Student: The target is a RES domain-containing protein from Microbacteriaceae, and the binder is a 63-residue minibinder.

Target sequence: MPDPILEPVIATCSPELWRVGRSSDPMRFSSIQAEDAASPRNGNRFDVPGGEVLYAATSAEGAFAETISRFRPTAASLLLTNEPGEHFMTPGSIPAEWRTRRRLVRFSVNEPLPFLDVDKPATHTFLTAQMAPILDALEIANLDNATLRGTNRLLTRAVAEWAYTAQDDDGNFFYGGLRYESRLGPHECWAIFSGATIELNEELSIGKTDTSLLTTAREFGLVIH

Starting binder: MRERSRDEAFKGPSVLAHLQYLAERKRESGITIEEAEEEYRREFERISGNPEAIARFNRSVLR

Here is the predicted structure of the unmutated complex.
């Protein structure tokens, strides 16, 4: 009888990747300071302190969803907008400045390493075994999608760092990054680790009438300026 | 030519080392996670300006 299989789910990186990035350097990898490792406000969910991570989606809609969702009004702001006697309602807005300072890019990763799919039960089981003392210290009994999609950035960044540094006996990295589903909709997303060979295929200005932007903005109830 | 690694030693703060430290201190010494966090913060403050000391700390914890 062979040993029980305790293997994570691996994904092949999408051959076409989309990102909304700053116009000065739309392919800039994200990094965070160590002081921010636990912060839900600073940095991105799968950042690795001391490392570099690039975020992308399989579709332009996914890329927009991940970057414009912050313009959605909060419950508090809606209460101020909806004061008694006010008949004009202002939904959240995407400023023109946001659009003009950013680009929509389409790119690919040449010969990508396998990506760890962090949304799959087999990967949760695998990571639980690999990181058991850490999960116990965080008082996390079970690793699941609610936990990994939540706001505990120490956990999500510990998972990212584990994958970022994982190497075989010869020092070759196992993973090219993480595959995950957006918390904001059914969008496939990729956290791409430093060292990837990237081919930039297209860099576009973001117009008010971009179909993918319009679609995503409508889903979030946002006005495009 | 030479294949690029993701920096051969992690010479900055490490989330894994931080959390592993907390886990080991709780398990071995019976202190609370809060007490272990305070210990970690003091230890890391002492070495935070020294990349080699940070790398040694990370390696010793993650061993």
């Amino acid at each position: 009888m062979p040993d029980p299989i305790l293997e994570p789910v691996i994904a092949t990186c999408s051959p076409e990747l989309w990102r909304v990035g700053r116009s000065s350097d739309p392919m800039r990898f994200s990094s965070i300071q160590a002081e921010d490792a636990a912060s839900p406000r600073n940095g991105n969910r799968f950042d690795v302190p001391g490392g570099e991570v690039l975020y992308a989606a399989t579709s332009a809609e996914g890329a927009f969803a991940e970057t414009i969702s912050r313009f959605r009004p909060t419950a508090a702001s809606l209460l101020l907008t909806n004061e008694p006697g006010e008949h004009f309602m202002t939904p959240g807005s995407i400023p023109a400045e946001w659009r003009t300072r950013r680009r929509l890019v389409r790119f690919s990763v040449n010969e990508p390493l396998p990506f760890l799919d962090v949304d799959k039960p087999a990967t949760h089981t695998f990571l639980t075994a690999q990181m058991a003392p850490i999960l116990d210290a965080l008082e996390i009994a079970n690793l699941d999608n609610a936990t990994l999609r939540g706001t505990n950035r120490l956990l999500t960044r510990a998972v990212a760092e584990w994958a970022y540094t994982a190497q075989d006996d010869d020092g070759n990295f196992f993973y090219g990054g993480l595959r995950y589903e957006s918390r904001l909709g059914p969008h496939e997303c990729w956290a791409i680790f430093s060292g990837a060979t990237i081919e930039l295929n297209e860099e576009l200005s973001i117009g008010k009438t971009d179909t993918s932007l319009l679609t995503t903005a409508r889903e979030f109830g946002l006005v495009i300026h | 030519m030479r294949e690029r690694s993701r920096d051969e030693a992690f010479k900055g703060p490490s989330v894994l080392a931080h959390l592993q430290y907390l886990a080991e201190r709780k398990r071995e010494s019976g202190i609370t996670i809060e007490e272990a966090e305070e210990e970690y913060r003091r230890e890391f403050e002492r070495i935070s300006g020294n990349p080699e000391a940070i790398a040694r700390f990370n390696r010793s914890v993650l061993r």

What is the site like?

Tutor: It is a mostly helical surface bordered by loops, mixing hydrophobic side chains with several acidic ones. Every structure and outcome here is computed, so the verdicts reflect predictions rather than measured affinities.

Student: What does the binder mutation S5F do?

Tutor: Computed binding holds level, and the starting design remains our baseline, the best so far. S5 has no stable contact, whereas F5 lies against target G50, Y164 and T165, its backbone hydrogen-bonding to Q167. But the pose shifts, and binder R2 takes over contacts with target Y164 from binder R6. Gains and losses may cancel.

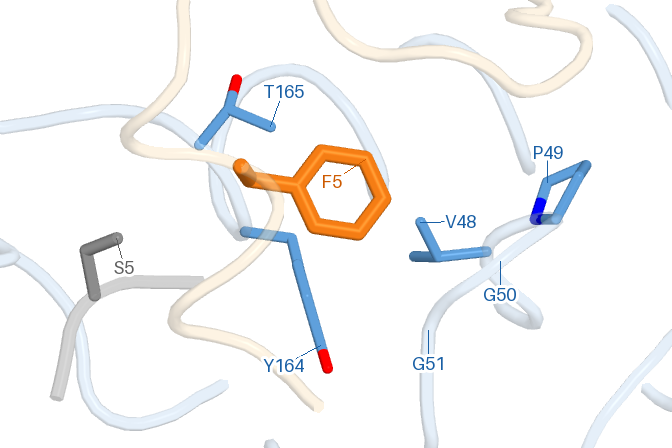
S5F near target G50, Y164 and T165, with the old side chain gray, the new one orange and target residues blue. Throughout, dashed lines are the polar contacts of just the one model drawn; the text counts only contacts that most of the models share.

Student: What about L19I, L22F and A23S together?

Tutor: The modelled interface deteriorates sharply. In the baseline, binder L19 rests on target I134 and L138, and binder A23 on target P133, while L22 has no steady partner. The variant cannot be placed reliably, and no single mutation can be blamed.

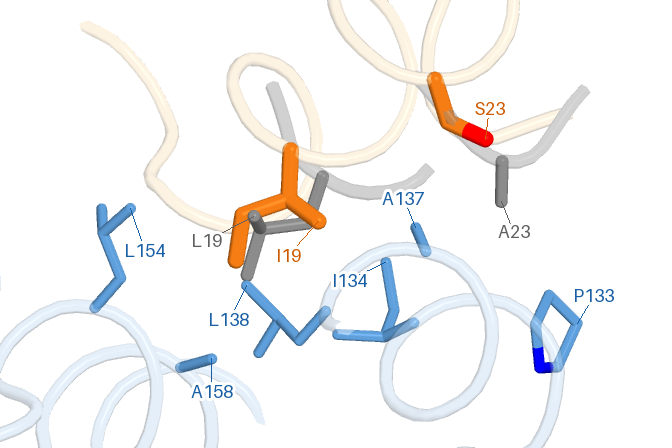
L19I and A23S beside target P133, I134 and L138.

Student: And L16K alone?

Tutor: Computed binding goes down steeply, leaving no dependable pose. L16, in the binder's second helix, nestles against target A158, E161 and W162, with a backbone hydrogen bond to E161. Despite that nearby acid, lysine's charge probably costs too much to bury here.

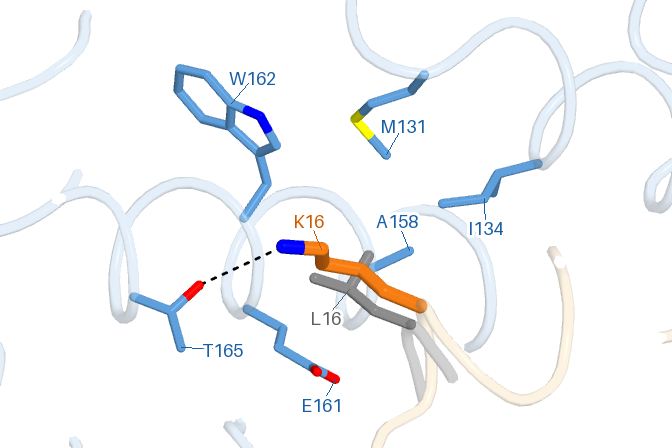
L16K among target A158, E161 and W162.

Student: How does the variant with R6Q, D7R and L19N fare?

Tutor: Its modelled interface deteriorates severely, and its placement is uncertain. Binder R6 normally hydrogen-bonds to the target backbone at Y164, Y175 and S194 and lies against Y164, F173 and F193. Glutamine has less reach and fewer donors, while asparagine makes binder position 19 polar. Either could matter, as could reversing the charge of D7, though it lacks a steady contact.

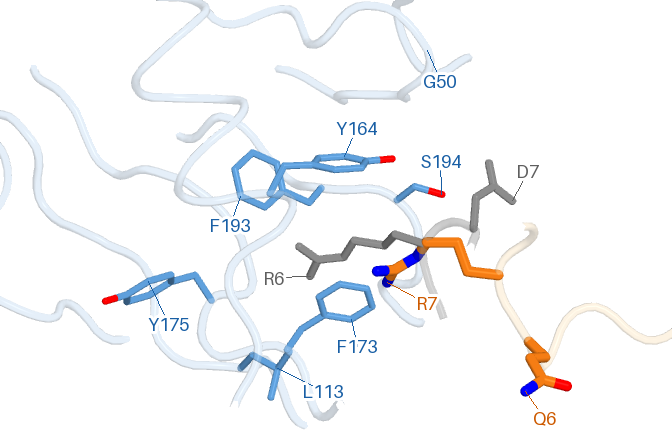
R6Q and D7R overlaid on the baseline pose near target Y164, F173 and S194.

Student: What happens with D7E?

Tutor: Computed binding is essentially unchanged, so the baseline stays. Neither acid makes a lasting target contact from this spot in the binder's first helix.

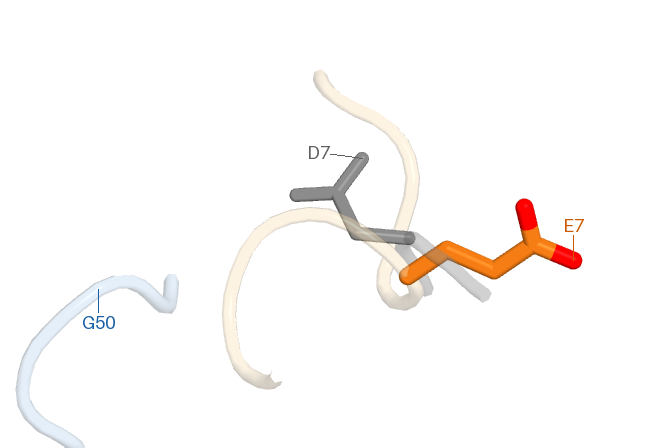
D7E with target G50.

Student: And S5V, R6E and L19G?

Tutor: Computed binding goes far down, with no trustworthy pose. Binder S5 has no stable contact to lose, but glutamate cannot donate R6's hydrogen bonds, and glycine removes L19's hydrophobic side chain and may loosen the helix. These plausible causes cannot be separated.

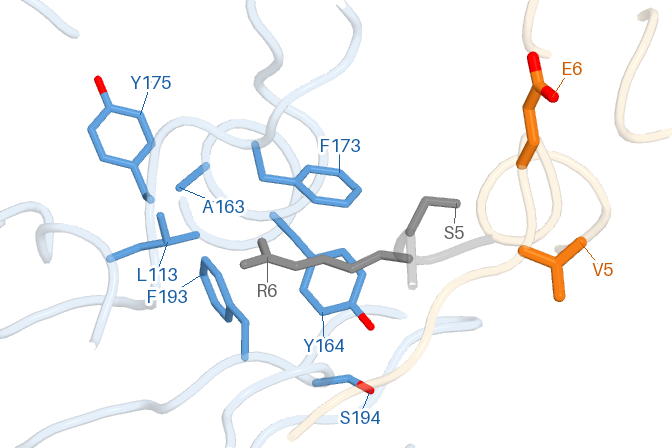
R6E and S5V overlaid on the baseline pose near target Y164, F173 and F193.

Student: What does E3K change?

Tutor: The modelled interface is about as good as before, and the mutation is not kept. Binder loop residue E3 has no regular partner, and lysine only grazes target S194, G195 and A196. A salt bridge appears between binder K26 and target D136, without evident benefit.

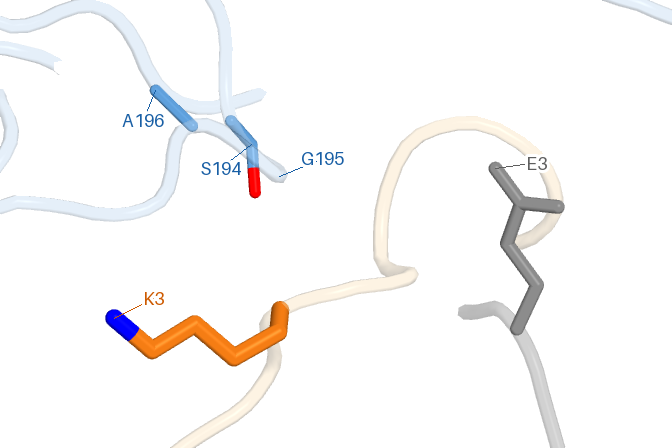
E3K beside target S194, G195 and A196.

Student: How about F10N?

Tutor: Computed binding stays level, and the baseline stands. F10, in the binder's first helix, has no persistent contact, and asparagine merely brushes target T165. The ring seems dispensable in this design.

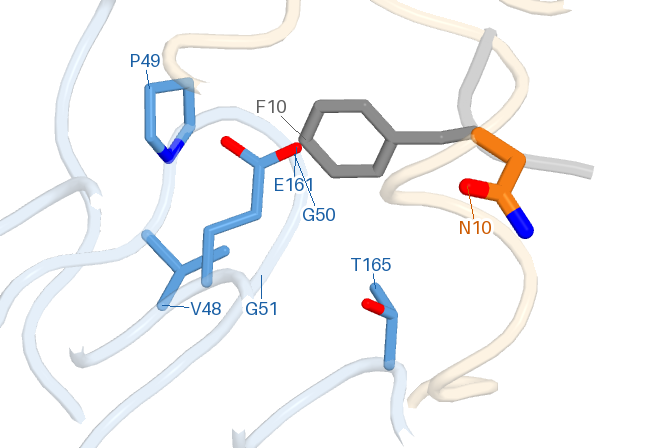
F10N near target G50, E161 and T165.

Student: What comes of R27E?

Tutor: The modelled interface deteriorates. R27, in the binder's second helix, skims target P133, while glutamate has no steady contact; elsewhere, binder M1 meets target A196. Those small changes explain little, though a negative charge might be unwelcome near target D136.

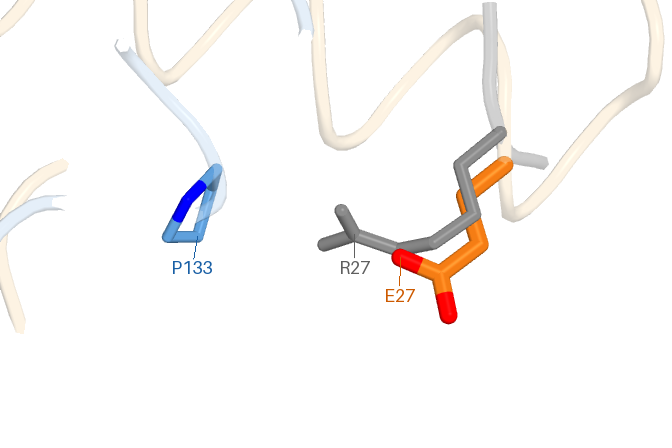
R27E with target P133.

Student: And Q20I?

Tutor: Computed binding goes down. Q20, on the same binder helix, lightly touches target P133 and I134, and isoleucine settles against I134. Closer hydrophobic contact sounds helpful, so the contacts do not explain the loss.

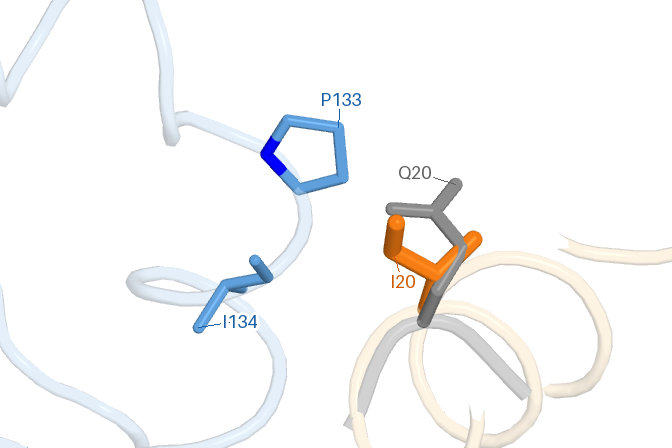
Q20I beside target P133 and I134.

Student: What does R27L do?

Tutor: The modelled interface holds steady, leaving the baseline in place. Leucine loses the faint touch on target P133, while binder R4 meets target E52 and binder K26 pairs with target D136. Since arginine is replaceable, R27E may suffer more from adding an acid than from losing a base.

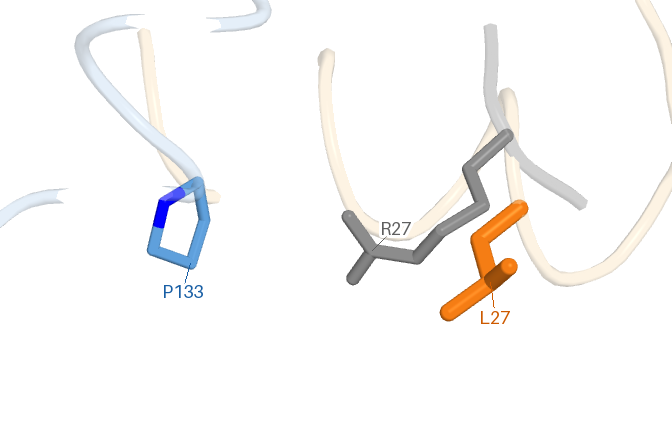
R27L with target P133.

Student: And Q20L?

Tutor: Down goes computed binding, although leucine packs against both target P133 and I134, which glutamine only brushes. Two hydrophobic shapes now give the same result, suggesting that a polar side chain suits this position, perhaps because it stays partly exposed to water.

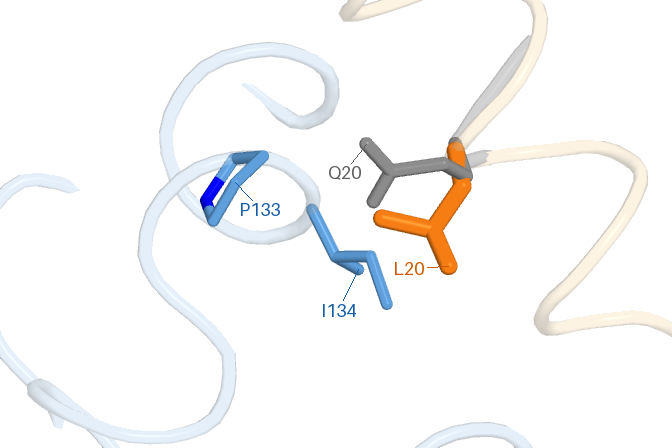
Q20L beside target P133 and I134.

Student: What about E3A, R6Y and V15F?

Tutor: The modelled interface deteriorates greatly, and no reliable pose emerges. Binder E3 has no stable contact, but tyrosine cannot reproduce R6's several hydrogen bonds. Binder V15 fits against target P49, L154 and A158, where phenylalanine may be too bulky. Their separate effects are unknown.

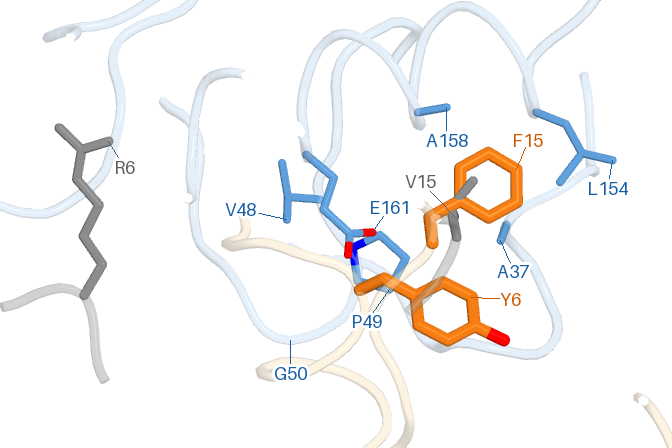
R6Y and V15F overlaid on the baseline pose with target P49, L154 and A158.

Student: What does L19Y do?

Tutor: Computed binding goes up substantially, and this variant becomes the baseline. Tyrosine keeps leucine's contacts with target I134 and L138 and adds A137, while binder P13 gains target A37 and P49. The broader ring probably covers this hydrophobic patch more fully. That fits the losses with isoleucine, asparagine and glycine here, although each comes with other mutations.

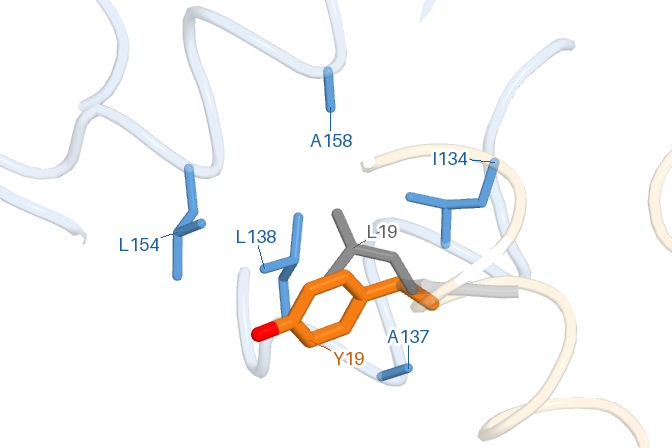
L19Y among target I134, A137 and L138.

Student: On that baseline, how do E3Q, R4K and L22P fare?

Tutor: The modelled interface deteriorates drastically, with no credible placement. In this baseline, binder E3 hydrogen-bonds to the backbone of target G195, binder R4 forms a salt bridge with target E52, and binder L22 grazes target A137. The loop mutations may disturb those polar contacts, and proline may break the second helix, but neither explanation is isolated.

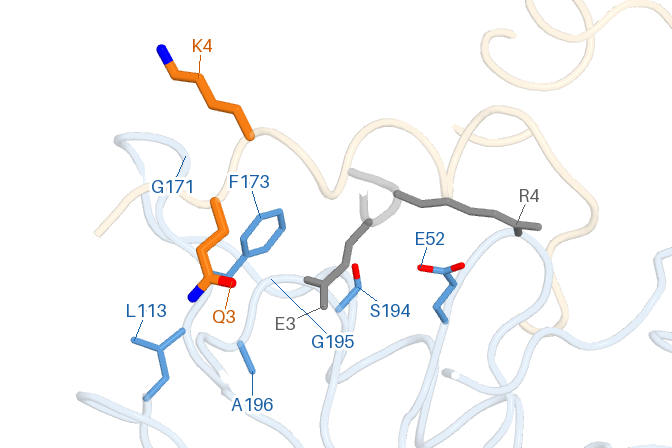
E3Q and R4K overlaid on the baseline pose near target E52, S194 and G195.

Student: And D7E, A9I and A23G?

Tutor: The modelled interface improves, and all three mutations join the baseline. Binder E7 hydrogen-bonds to target Q167, which aspartate scarcely reaches. Binder A9 rests on target Y164, whereas I9 also reaches V48, G50, E161 and T165. G23 keeps only a light touch where alanine lies on target P133, and binder E24 now packs there. Binder V15 and Y19 gain target L154, while some contacts with target P49 and A37 disappear. Isoleucine filling spare room is an attractive explanation, especially as D7E alone is neutral in the starting design, but the credit belongs to the set.

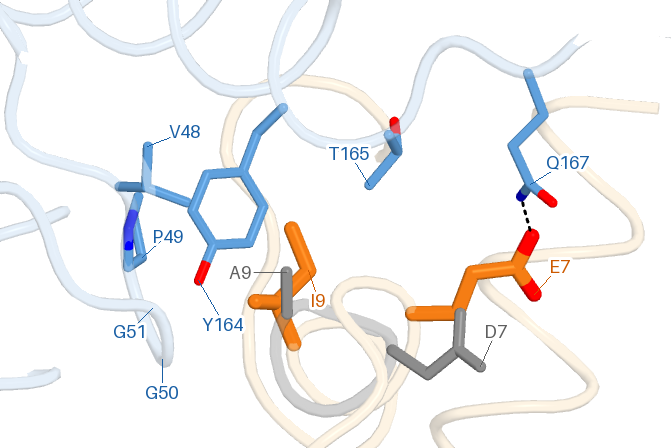
A9I and D7E near target V48, Y164, T165 and Q167.

Student: What happens with E7Y, I9Q and L16K?

Tutor: Computed binding goes down a long way. Binder Y7 retains a hydrogen bond to target Q167 and packs against F173, but binder Q9 holds only target G50 and Y164. K16 loses leucine's contact with target I134 while hydrogen-bonding to T165. The new bond apparently cannot offset making two hydrophobic positions polar, which agrees with L16K alone, though the blame cannot be divided.

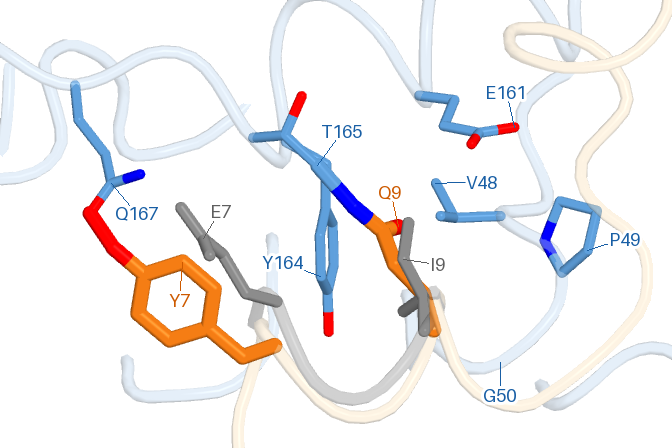
I9Q and E7Y near target G50, Y164 and Q167.

Student: And L22R?

Tutor: The modelled interface deteriorates, so leucine stays. Both side chains only skim target A137. Elsewhere, binder F10 and R59 gain target Q167 and binder V15 regains target P49, but binder R6 loses its hydrogen bond to target S194, and binder I9 loses target V48 and E161. The cost may therefore be indirect.

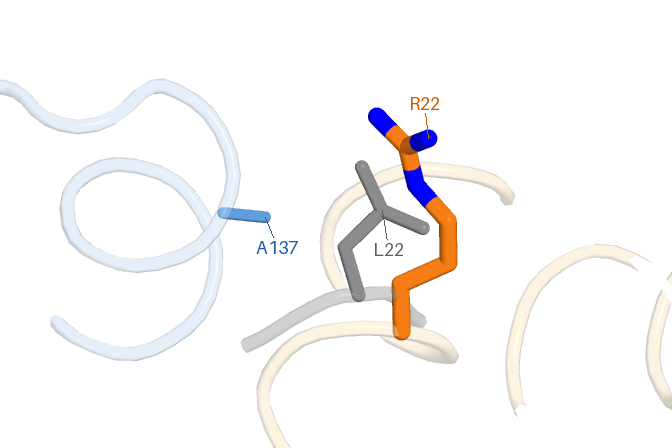
L22R beside target A137.

Student: Which design comes out best overall?

Tutor: The one carrying D7E, A9I, L19Y and A23G. Its computed binding is far above the start, and its interface is confidently predicted.

Final binder: MRERSREEIFKGPSVLAHYQYLGERKRESGITIEEAEEEYRREFERISGNPEAIARFNRSVLR

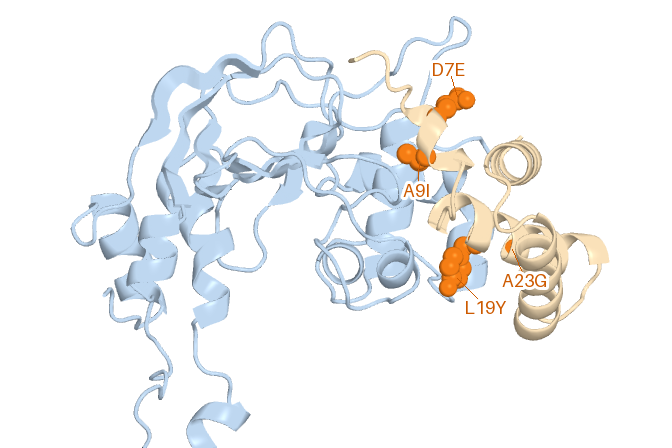
The whole final complex, with the target pale blue, the binder pale orange and side chains that differ from the start as orange spheres.

Student: So what does this target want from a binder?

Tutor: The predictions favor a hydrophobic center held by polar anchors. On the binder's second helix, that means tyrosine at 19 over target I134, A137, L138 and L154, leucine at 16 against target I134 and W162, and a compact valine at 15 by target L154 and A158. Single mutations support positions 16 and 19 most directly. Binder S14 and the backbone at 15 and 16 hydrogen-bond to target E161.

On the first helix, they favor arginine at 6 for the target backbone at Y164, Y175 and S194, isoleucine at 9 by target V48 and Y164, and glutamate at 7 for target Q167, though this rests on contacts and combined mutations. Binder R4 and K26 add salt bridges to target E52 and D136, respectively.

The predictions argue against lysine at binder position 16, isoleucine or leucine at 20, arginine at 22 and glutamate at 27. Less directly, they discourage replacing R6, shrinking position 19, making position 9 polar or putting proline in the second helix.